Nanobody mutations at the interface with a NIPSNAP domain protein

Target, a NIPSNAP domain-containing protein from Chloroflexota: MAILQRRIFYGKVGKGAELIEHVRRMDAIMTDHGVVNSMKVLSDFNSGRTDRTDRIVVEFRYDSLSDMESVETQMLTEPGSQKDFDEFVAGLGELIHHSEVEHWRLHS

Starting nanobody, numbered sequentially along the chain: QVQLVESGGGLVQAGGSLRLSCAASGRSISDFVMGWFRQAPGKERDIVAAIARFLGPTYYADSVKGRFTISRDNAKNTVYLQMNSLKPEDTAVYYCNALSDEFWDAFGGHSWGQGTQVTVSS

In silico complex, binder last:
């Protein structure tokens, strides 16, 4: 059963463009640690809502729960990964006021 | 927020065994990849073992493979590290942590606890 993971970042007012650039580092970090990924970056448009203007969604697709857990374990156990995550998280904290994660089963 | 408290450390002779416990409150450990880490004096904190949210143990450092076993009891909200055939090189402060949401999440405010001291005498 394929899994879609959505990481939803709620940018501070006016930070949407910076946030898009910052989340691209997730792909770079994964690549540096040998993780092949399916990352897509989505930005909100045409919602007419001020509370959604700086919202960015990062999507990962996994072929199964086992695939997702293997990727998570590899990322968490690679040498140097914790430093990369700490730097990413520190930068993220300046750009967002809230974040969420969702896991969806993909039915065919 | 999850709060984590480590216990079960102590002084033990080389070749001995200890079982560490990590009691969690605030959130269910079933939401996280759980890990054990250790830090020897003057060294950086290193991962020792990790256990997946849904599937069993997923990682052991080479230095502990075959000697240490990570497990979880979701009903007791507790993670364990069984340490066998202990060596002086295993002397460190041992910490547990919740891993799966923290590495991309600025607000996953999981604090390191005080840890539990393991001292292995020769």
């Amino acid at each position: 059963m394929a899994i879609l993971q959505r990481r939803i970042f709620y940018g501070k007012v006016g930070k949407g463009a910076e946030l898009i650039e910052h989340v691209r580092r997730m792909d770079a970090i994964m690549t540096d640690h040998g993780v092949v990924n399916s990352m897509k970056v989505l930005s909100d448009f045409n919602s007419g809502r001020t509370d959604r203007t700086d919202r960015i969604v990062v999507e990962f697709r996994y072929d199964s729960l086992s695939d997702m857990e293997s990727v998570e374990t590899q990322m968490l156990t690679e040498p140097g990964s914790q430093k990369d995550f700490d730097e990413f998280v520190a930068g993220l904290g300046e750009l967002i006021h809230h974040s969420e994660v969702e896991h969806w089963r993909l039915h065919s | 927020q999850v709060q984590l408290v480590e216990s079960g450390g102590g002084l033990v002779q080389a070749g001995g065994s200890l079982r560490l416990s990590c009691a969690a409150s605030g959130r269910s450990i079933s939401d996280f990849v759980m890990g054990w880490f250790r830090q020897a004096p003057g060294k950086e904190r290193d991962i020792v073992a990790a256990i997946a949210r849904f599937l069993g143990p997923t990682y052991y450092a080479d230095s502990v493979k075959g000697r240490f076993t990570i497990s979880r009891d979701n009903a007791k909200n507790t993670v364990y590290l069984q340490m066998n055939s202990l060596k002086p090189e295993d002397t460190a402060v041992y910490y547990c942590n919740a891993l799966s949401d923290e590495f991309w999440d600025a607000f996953g405010g999981h604090s390191w606890g005080q840890g539990t001291q393991v001292t292995v005498s020769s």

All structures and binding outcomes here are computed predictions, not experimental measurements.

Trial 1. F54I+A106L+F107G alters CDR2 and CDR3 of the starting nanobody, which has no reliable pose from which to read contacts. Relative to the start, the predicted interaction is stronger, and the variant becomes the current lead. Binder Ile54 rests against target Leu65 and Glu69, with a backbone hydrogen bond to the latter. Binder Leu106 meets target Val89, while Gly107 makes no lasting contact. The new nonpolar contacts may help, but the mutations cannot be credited separately.

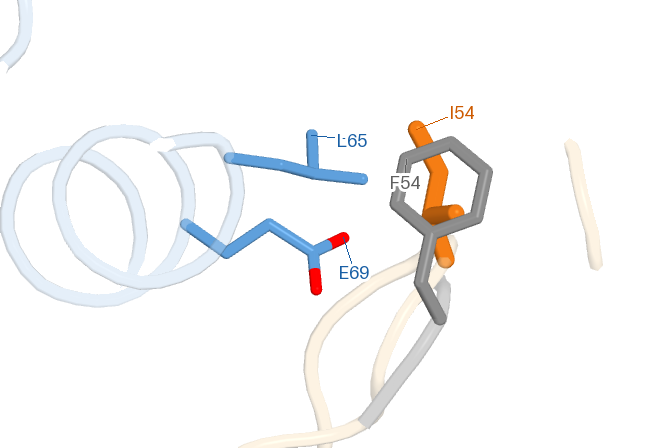
F54I near target Leu65 and Glu69, with the old side chain gray, the new one orange and target residues blue. Throughout, dashed lines are the polar contacts of just the one model drawn; the text goes by what most predictions agree on, which may be fewer bonds.

Trial 2. A52G+L99R+W104I+L106V changes binder residues that touch target Glu69, Leu76 and Gln82, a largely aromatic pocket (Arg7, Phe9, Met26, Phe60, Phe85, Phe88), and Val89, respectively. The predicted outcome is a decline, and the lead stands. The pose shifts: binder Arg99 gains a salt bridge to target Asp86, but Ile104 lies against target Gly93 and Ile96, and Val106 loses contact. Vacating the pocket probably costs more than the salt bridge returns.

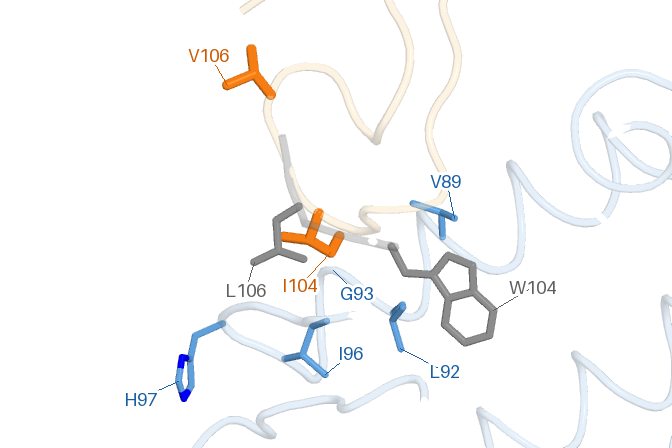
W104I+L106V with target Val89, Leu92, Gly93 and Ile96.

Trial 3. E102W+D105I replaces two acidic CDR3 residues: Glu102, whose backbone hydrogen-bonds to target Arg7, and Asp105, which grazes target Val89. Should these mutations be adopted, the target is expected to be held more weakly, so they are dropped. No dependable pose emerges to explain why, but added hydrophobic bulk is evidently not enough.

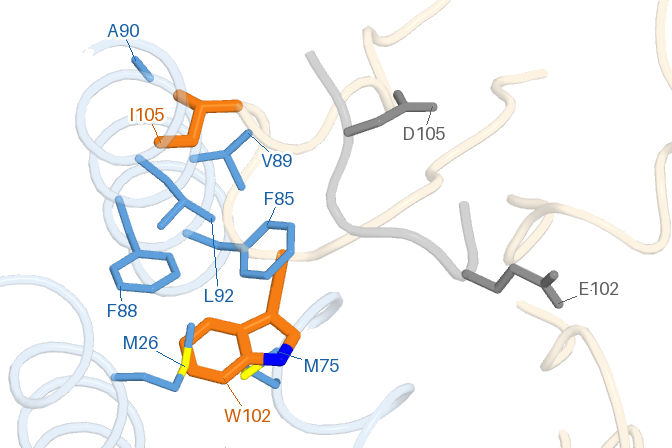
E102W+D105I with target Met26, Met75, Phe85, Phe88 and Val89.

Trial 4. L99F+W104F puts phenylalanine in place of binder Leu99, which contacts target Leu76 and Gln82, and Trp104, the pocket's occupant. For this pair, predicted binding is lower, and the lead is unchanged. The pose becomes uncertain. A smaller ring at 104 may underfill the pocket, or a rigid one at 99 may fit poorly.

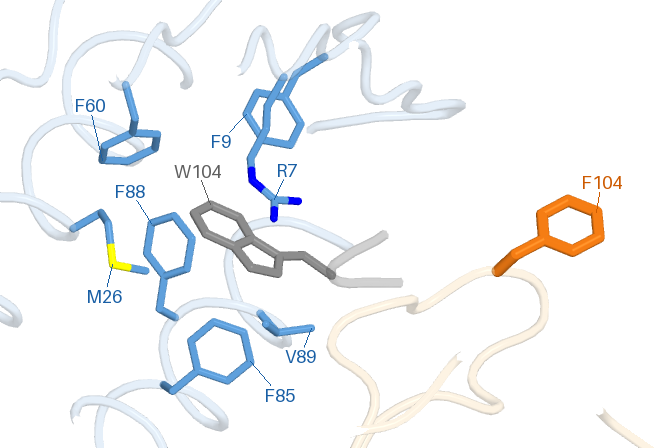
W104F with target Arg7, Phe9, Met26, Phe60, Phe85 and Phe88.

Trial 5. W104F+L106A shrinks both the binder's pocket residue and its contact with target Val89. The combination weakens the modelled interaction and is set aside. Again there is no trustworthy pose. Both setbacks involving W104F suggest that the larger indole suits this loop better, although the mutation is never tested alone.

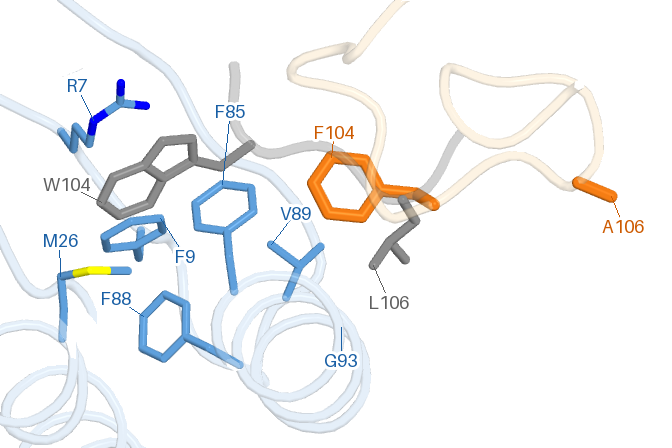
W104F+L106A with target Phe9, Met26, Phe85, Phe88 and Val89.

Trial 6. D101P+H110F replaces CDR3 Asp101, which has no stable contact, and His110, which brushes target Gln82 and Asp86. The predicted change in binding is an increase, giving a new lead. Binder Phe110 packs against target Leu76, Gln82 and Phe85, and the Pro101 backbone hydrogen-bonds to target Arg7. Framework Phe37 also reaches target Leu76, though some CDR2 contacts lapse. Phenylalanine plausibly suits this partly nonpolar surface, while proline may steady the loop.

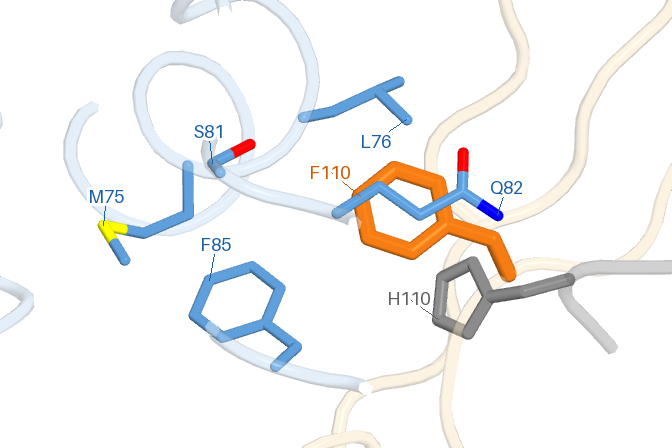
H110F with target Met75, Leu76, Gln82 and Phe85.

Trial 7. I54R+W104S changes binder Ile54, against target Leu65 and Glu69, and Trp104, now among target Arg7, Met26, Ile29, Met30, Phe85 and Phe88. Relative to the current lead, the predicted interaction is much weaker, and both mutations are discarded. No convincing pose remains, probably because two hydrophobic anchors are removed with nothing to replace them.

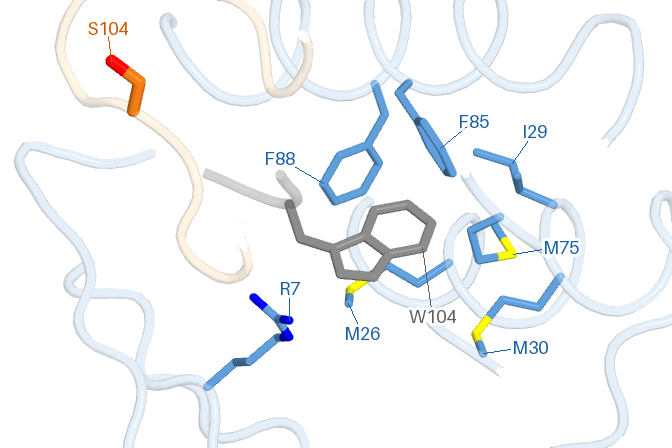
W104S with target Arg7, Met26, Ile29, Met30, Phe85 and Phe88.

Trial 8. E102D+F103Q shortens binder Glu102, now only skimming target Arg7 and Val101, and replaces Phe103, which lies on target Met75 and Phe85. The computed outcome is an improvement, and the variant takes the lead. Binder Asp102 packs on target Val101 and makes a backbone hydrogen bond to Arg7, despite the like charge of nearby target Glu72. Gln103 contributes little contact, but Trp104 regains target Phe60 and Asp105 hydrogen-bonds to the backbone of target Ser99. A better-seated loop may outweigh the lost ring.

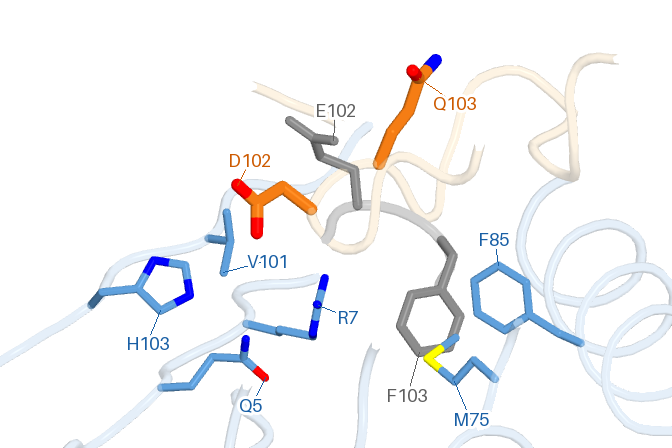
E102D+F103Q with target Arg7, Met75, Phe85 and Val101.

Trial 9. P57K+G108S replaces CDR2 Pro57 and CDR3 Gly108, which lightly touch target Glu69 and Val89, respectively. With these mutations, the target is expected to be held about equally tightly, so the lead stays. Binder Ser108 hydrogen-bonds to target Asp86, while Lys57 only grazes target Ser70. Hydrogen bonds to target Glu69, Gln82 and Arg7 disappear elsewhere, perhaps cancelling the gain.

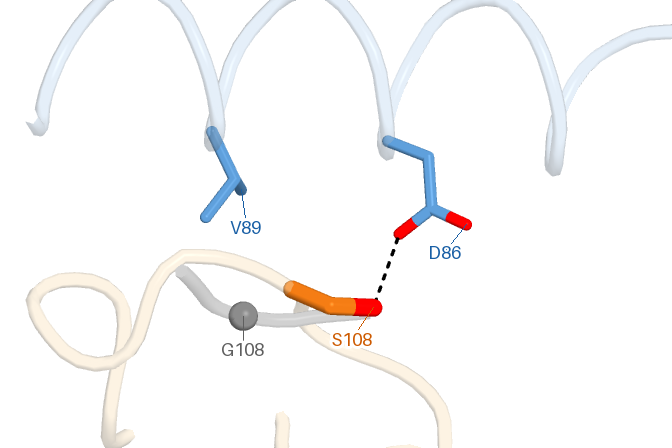
G108S with target Asp86 and Val89.

Trial 10. G108S+G109P replaces adjacent binder glycines that make glancing contact with target Val89 and Asp86. For this pair, predicted binding is higher, and both are carried forward. Ser108 again bonds to target Asp86, and Pro109 settles against target Phe85 and Val89. Since serine brought no net gain in trial 9, proline may make the difference by adding nonpolar contact and restraining the loop, though neither is tested alone.

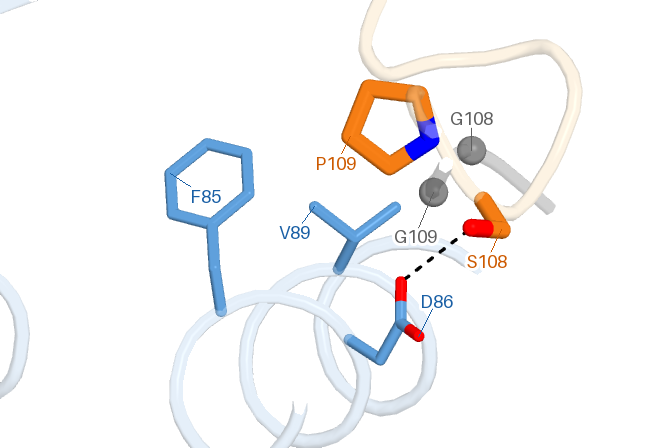
G108S+G109P with target Phe85, Asp86 and Val89.

Trial 11. G35N+L55Q+S108H+F110N changes binder Gly35, close to target Leu76; Leu55, against target Leu65, Ser66 and Glu69; Ser108, bonded to target Asp86; and Phe110, against target Gln82, Phe85 and Asp86. The set greatly weakens the modelled interaction and is not kept. The pose is unresolved. Replacing two hydrophobic contacts with amides is a plausible cause, but the blame cannot be divided.

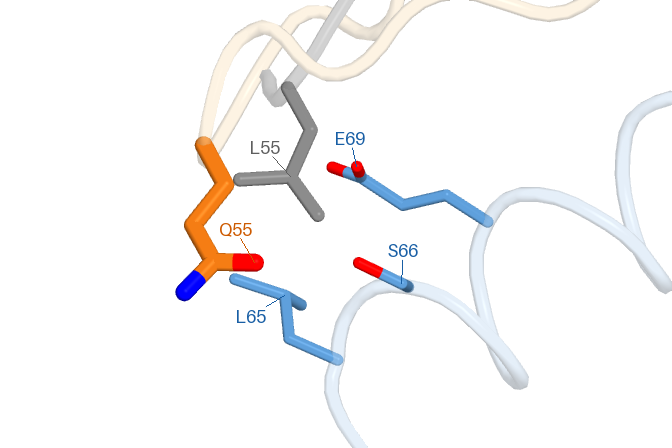
L55Q with target Leu65, Ser66 and Glu69.

Trial 12. L55F+Y59F+D102G alters the same binder Leu55, along with Tyr59, which rests on target Thr77, and Asp102, which rests on target Val101. The predicted change is a large decrease, leaving the lead in place. With no reliable pose, the cause is open: a ring at 55 might crowd the target helix, or glycine might loosen CDR3.

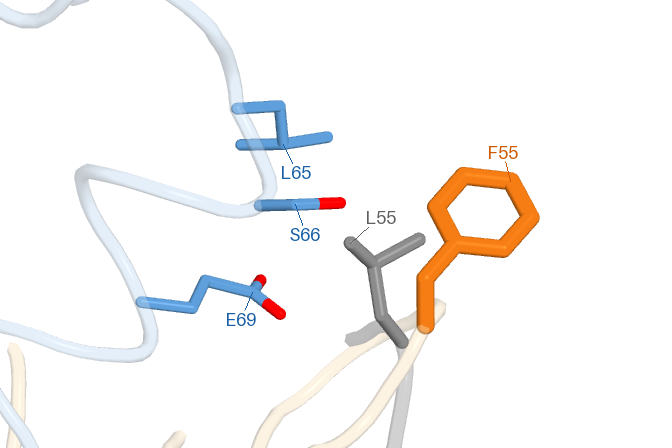
L55F with target Leu65, Ser66 and Glu69.

Trial 13. P109F+F110Q changes the binder pair covering target Gln82, Phe85, Asp86 and Val89. Relative to the current lead, the predicted interaction is far weaker, and the variant is dropped. It has no credible pose. As in trial 11, an amide replaces Phe110, suggesting that the ring matters and that one placed next door cannot substitute.

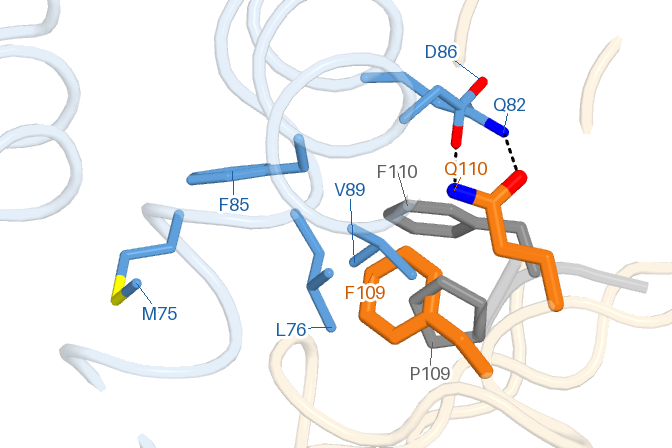
P109F+F110Q with target Gln82, Phe85, Asp86 and Val89.

Trial 14. A52N+D102N replaces binder Ala52, against target Glu69, and Asp102, beside target Val101 and Glu72. The computed outcome is a steep decline, and the lead holds. No pose can be assigned with confidence. Removing an apparent charge repulsion does not help in this pairing: asparagine may be too large at 52, or the acid at 102 may have a role that its contacts do not reveal.

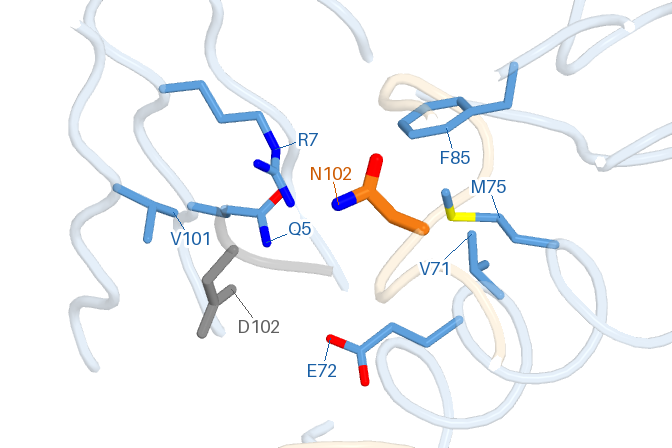
D102N with target Arg7, Glu72 and Val101.

Trial 15. A52G+P57K changes two CDR2 residues at target Glu69, which Ala52 packs against and Pro57 just reaches. Should both be adopted, the target is expected to be held more tightly, and this becomes the lead. Binder Lys57 hydrogen-bonds to target Ser66 and Ser70, and both its backbone and that of Gly56 bond to target Glu69. Lysine made none of these bonds in trial 9, so the room left by Gly52 may let the loop settle, although CDR3 also differs between the trials.

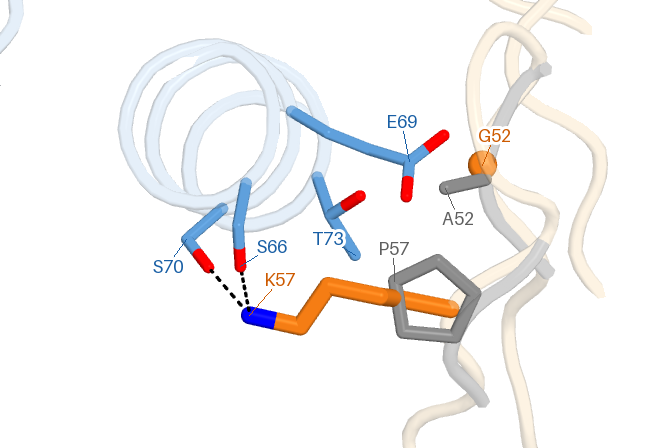
A52G+P57K with target Ser66, Glu69, Ser70 and Thr73.

Trial 16. I29F+S100D+Q103F+W104R replaces three binder residues without lasting contacts, together with Trp104, which fills the pocket formed by target Arg7, Phe9, Met26, Phe85, Phe88, Val89 and Leu92. For this set, predicted binding is higher, and it becomes the lead. The restored Phe103 packs against target Arg7, Met75, Phe85, Phe88 and Val89. Phe29, Asp100 and Arg104 make no steady contact, and Asp105 lets go of target His98 and Ser99. Phe103 appears to inherit much of the tryptophan's role, which could explain why losing Trp104 is tolerated here.

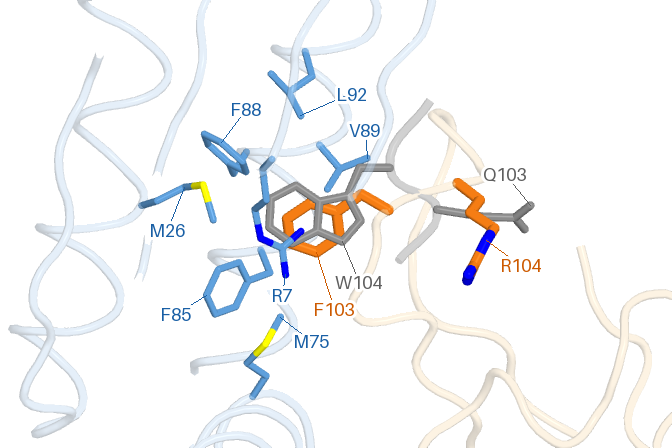
Q103F+W104R with target Arg7, Met75, Phe85, Phe88 and Val89.

Trial 17. L99Y+P109Y replaces binder Leu99, on target Met75 and Leu76, and Pro109, on target Asp86 and Val89. The pair weakens the modelled interaction and is not retained. Tyr109 adds hydrogen bonds to target Phe85 and Asp86, but Tyr99 loses target Met75, and binder Val33, Ile54 and Asn97 each lose a contact. The larger rings may gain locally while disturbing the overall fit.

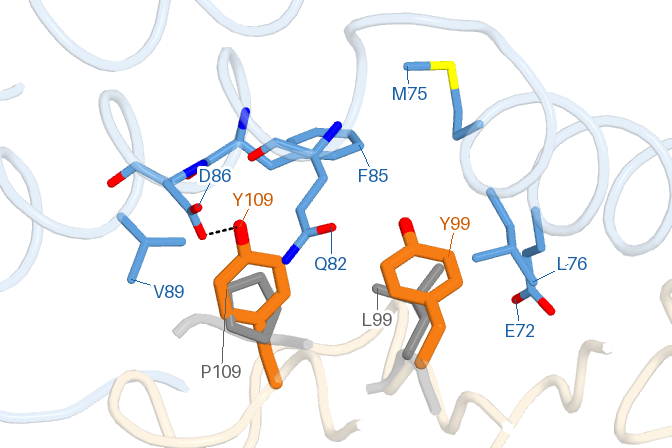
L99Y+P109Y with target Met75, Leu76, Phe85, Asp86 and Val89.

Trial 18. G35V+R53W+F103D changes binder Gly35, near target Leu76; Arg53, which has a backbone bond to target Glu69 and a salt bridge to Glu72; and the anchoring Phe103. Predicted binding shows a large decrease, and the lead is kept. No dependable pose survives. A carboxylate in the hydrophobic pocket is probably costly, and the lost salt bridge or crowding at 35 may add to it.

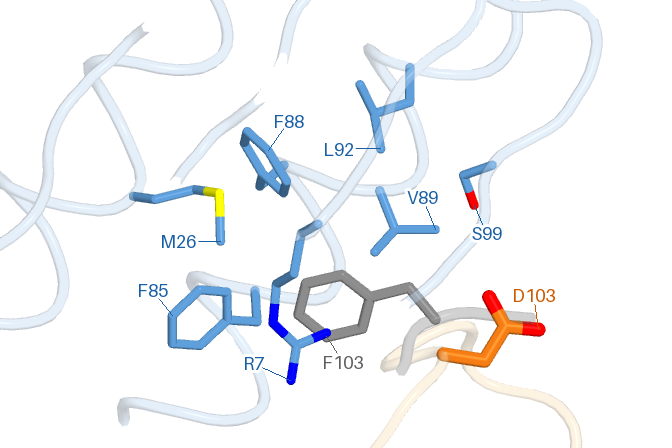
F103D with target Arg7, Met26, Phe85, Phe88 and Val89.

The best design overall comes from trial 16, with a confidently modelled interface and far better predicted binding than the start.

Final nanobody: QVQLVESGGGLVQAGGSLRLSCAASGRSFSDFVMGWFRQAPGKERDIVAAIGRILGKTYYADSVKGRFTISRDNAKNTVYLQMNSLKPEDTAVYYCNALDPDFRDLGSPFSWGQGTQVTVSS

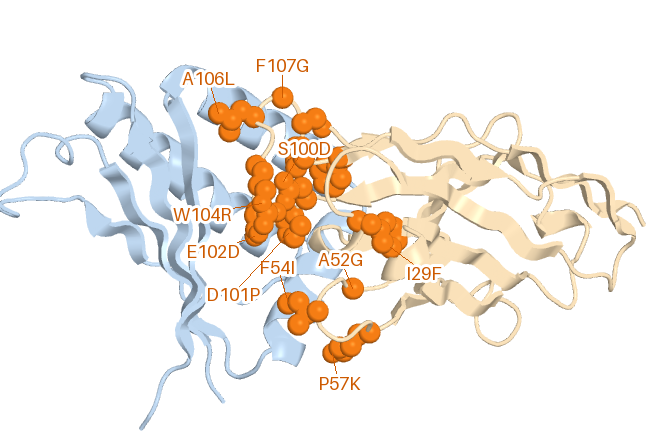
The final complex, with the target pale blue, the binder pale orange and side chains that differ from the start as orange spheres.

The predictions favor a CDR3 aromatic ring against target Arg7, Phe85 and Phe88, supplied by Trp104 or, in the final loop, Phe103. Nearby, they favor Ser108 as a hydrogen-bond partner for target Asp86, compact Pro109 against target Val89, and Phe110 across target Gln82 and Phe85. Binder Leu99 covers target Met75 and Leu76, Leu106 meets target Gly93 and Ile96, and the Pro101 backbone bonds to target Arg7. An acid at 102 persists in every lead, for reasons the contacts leave unclear.

In CDR2, the predictions favor a small residue at 52, aliphatic side chains at 54 and 55 against target Leu65, and a run of backbone hydrogen bonds to target Glu69. Binder Arg53 pairs with target Glu72, and Lys57, alongside Gly52, reaches target Ser66 and Ser70.

They disfavor removing the aromatic anchor without a replacement, polar side chains at 54, 55 or 110, and extra bulk at 35, 52, 99 or 109. Because every trial combines mutations, these preferences are inferences that depend on the surrounding loop.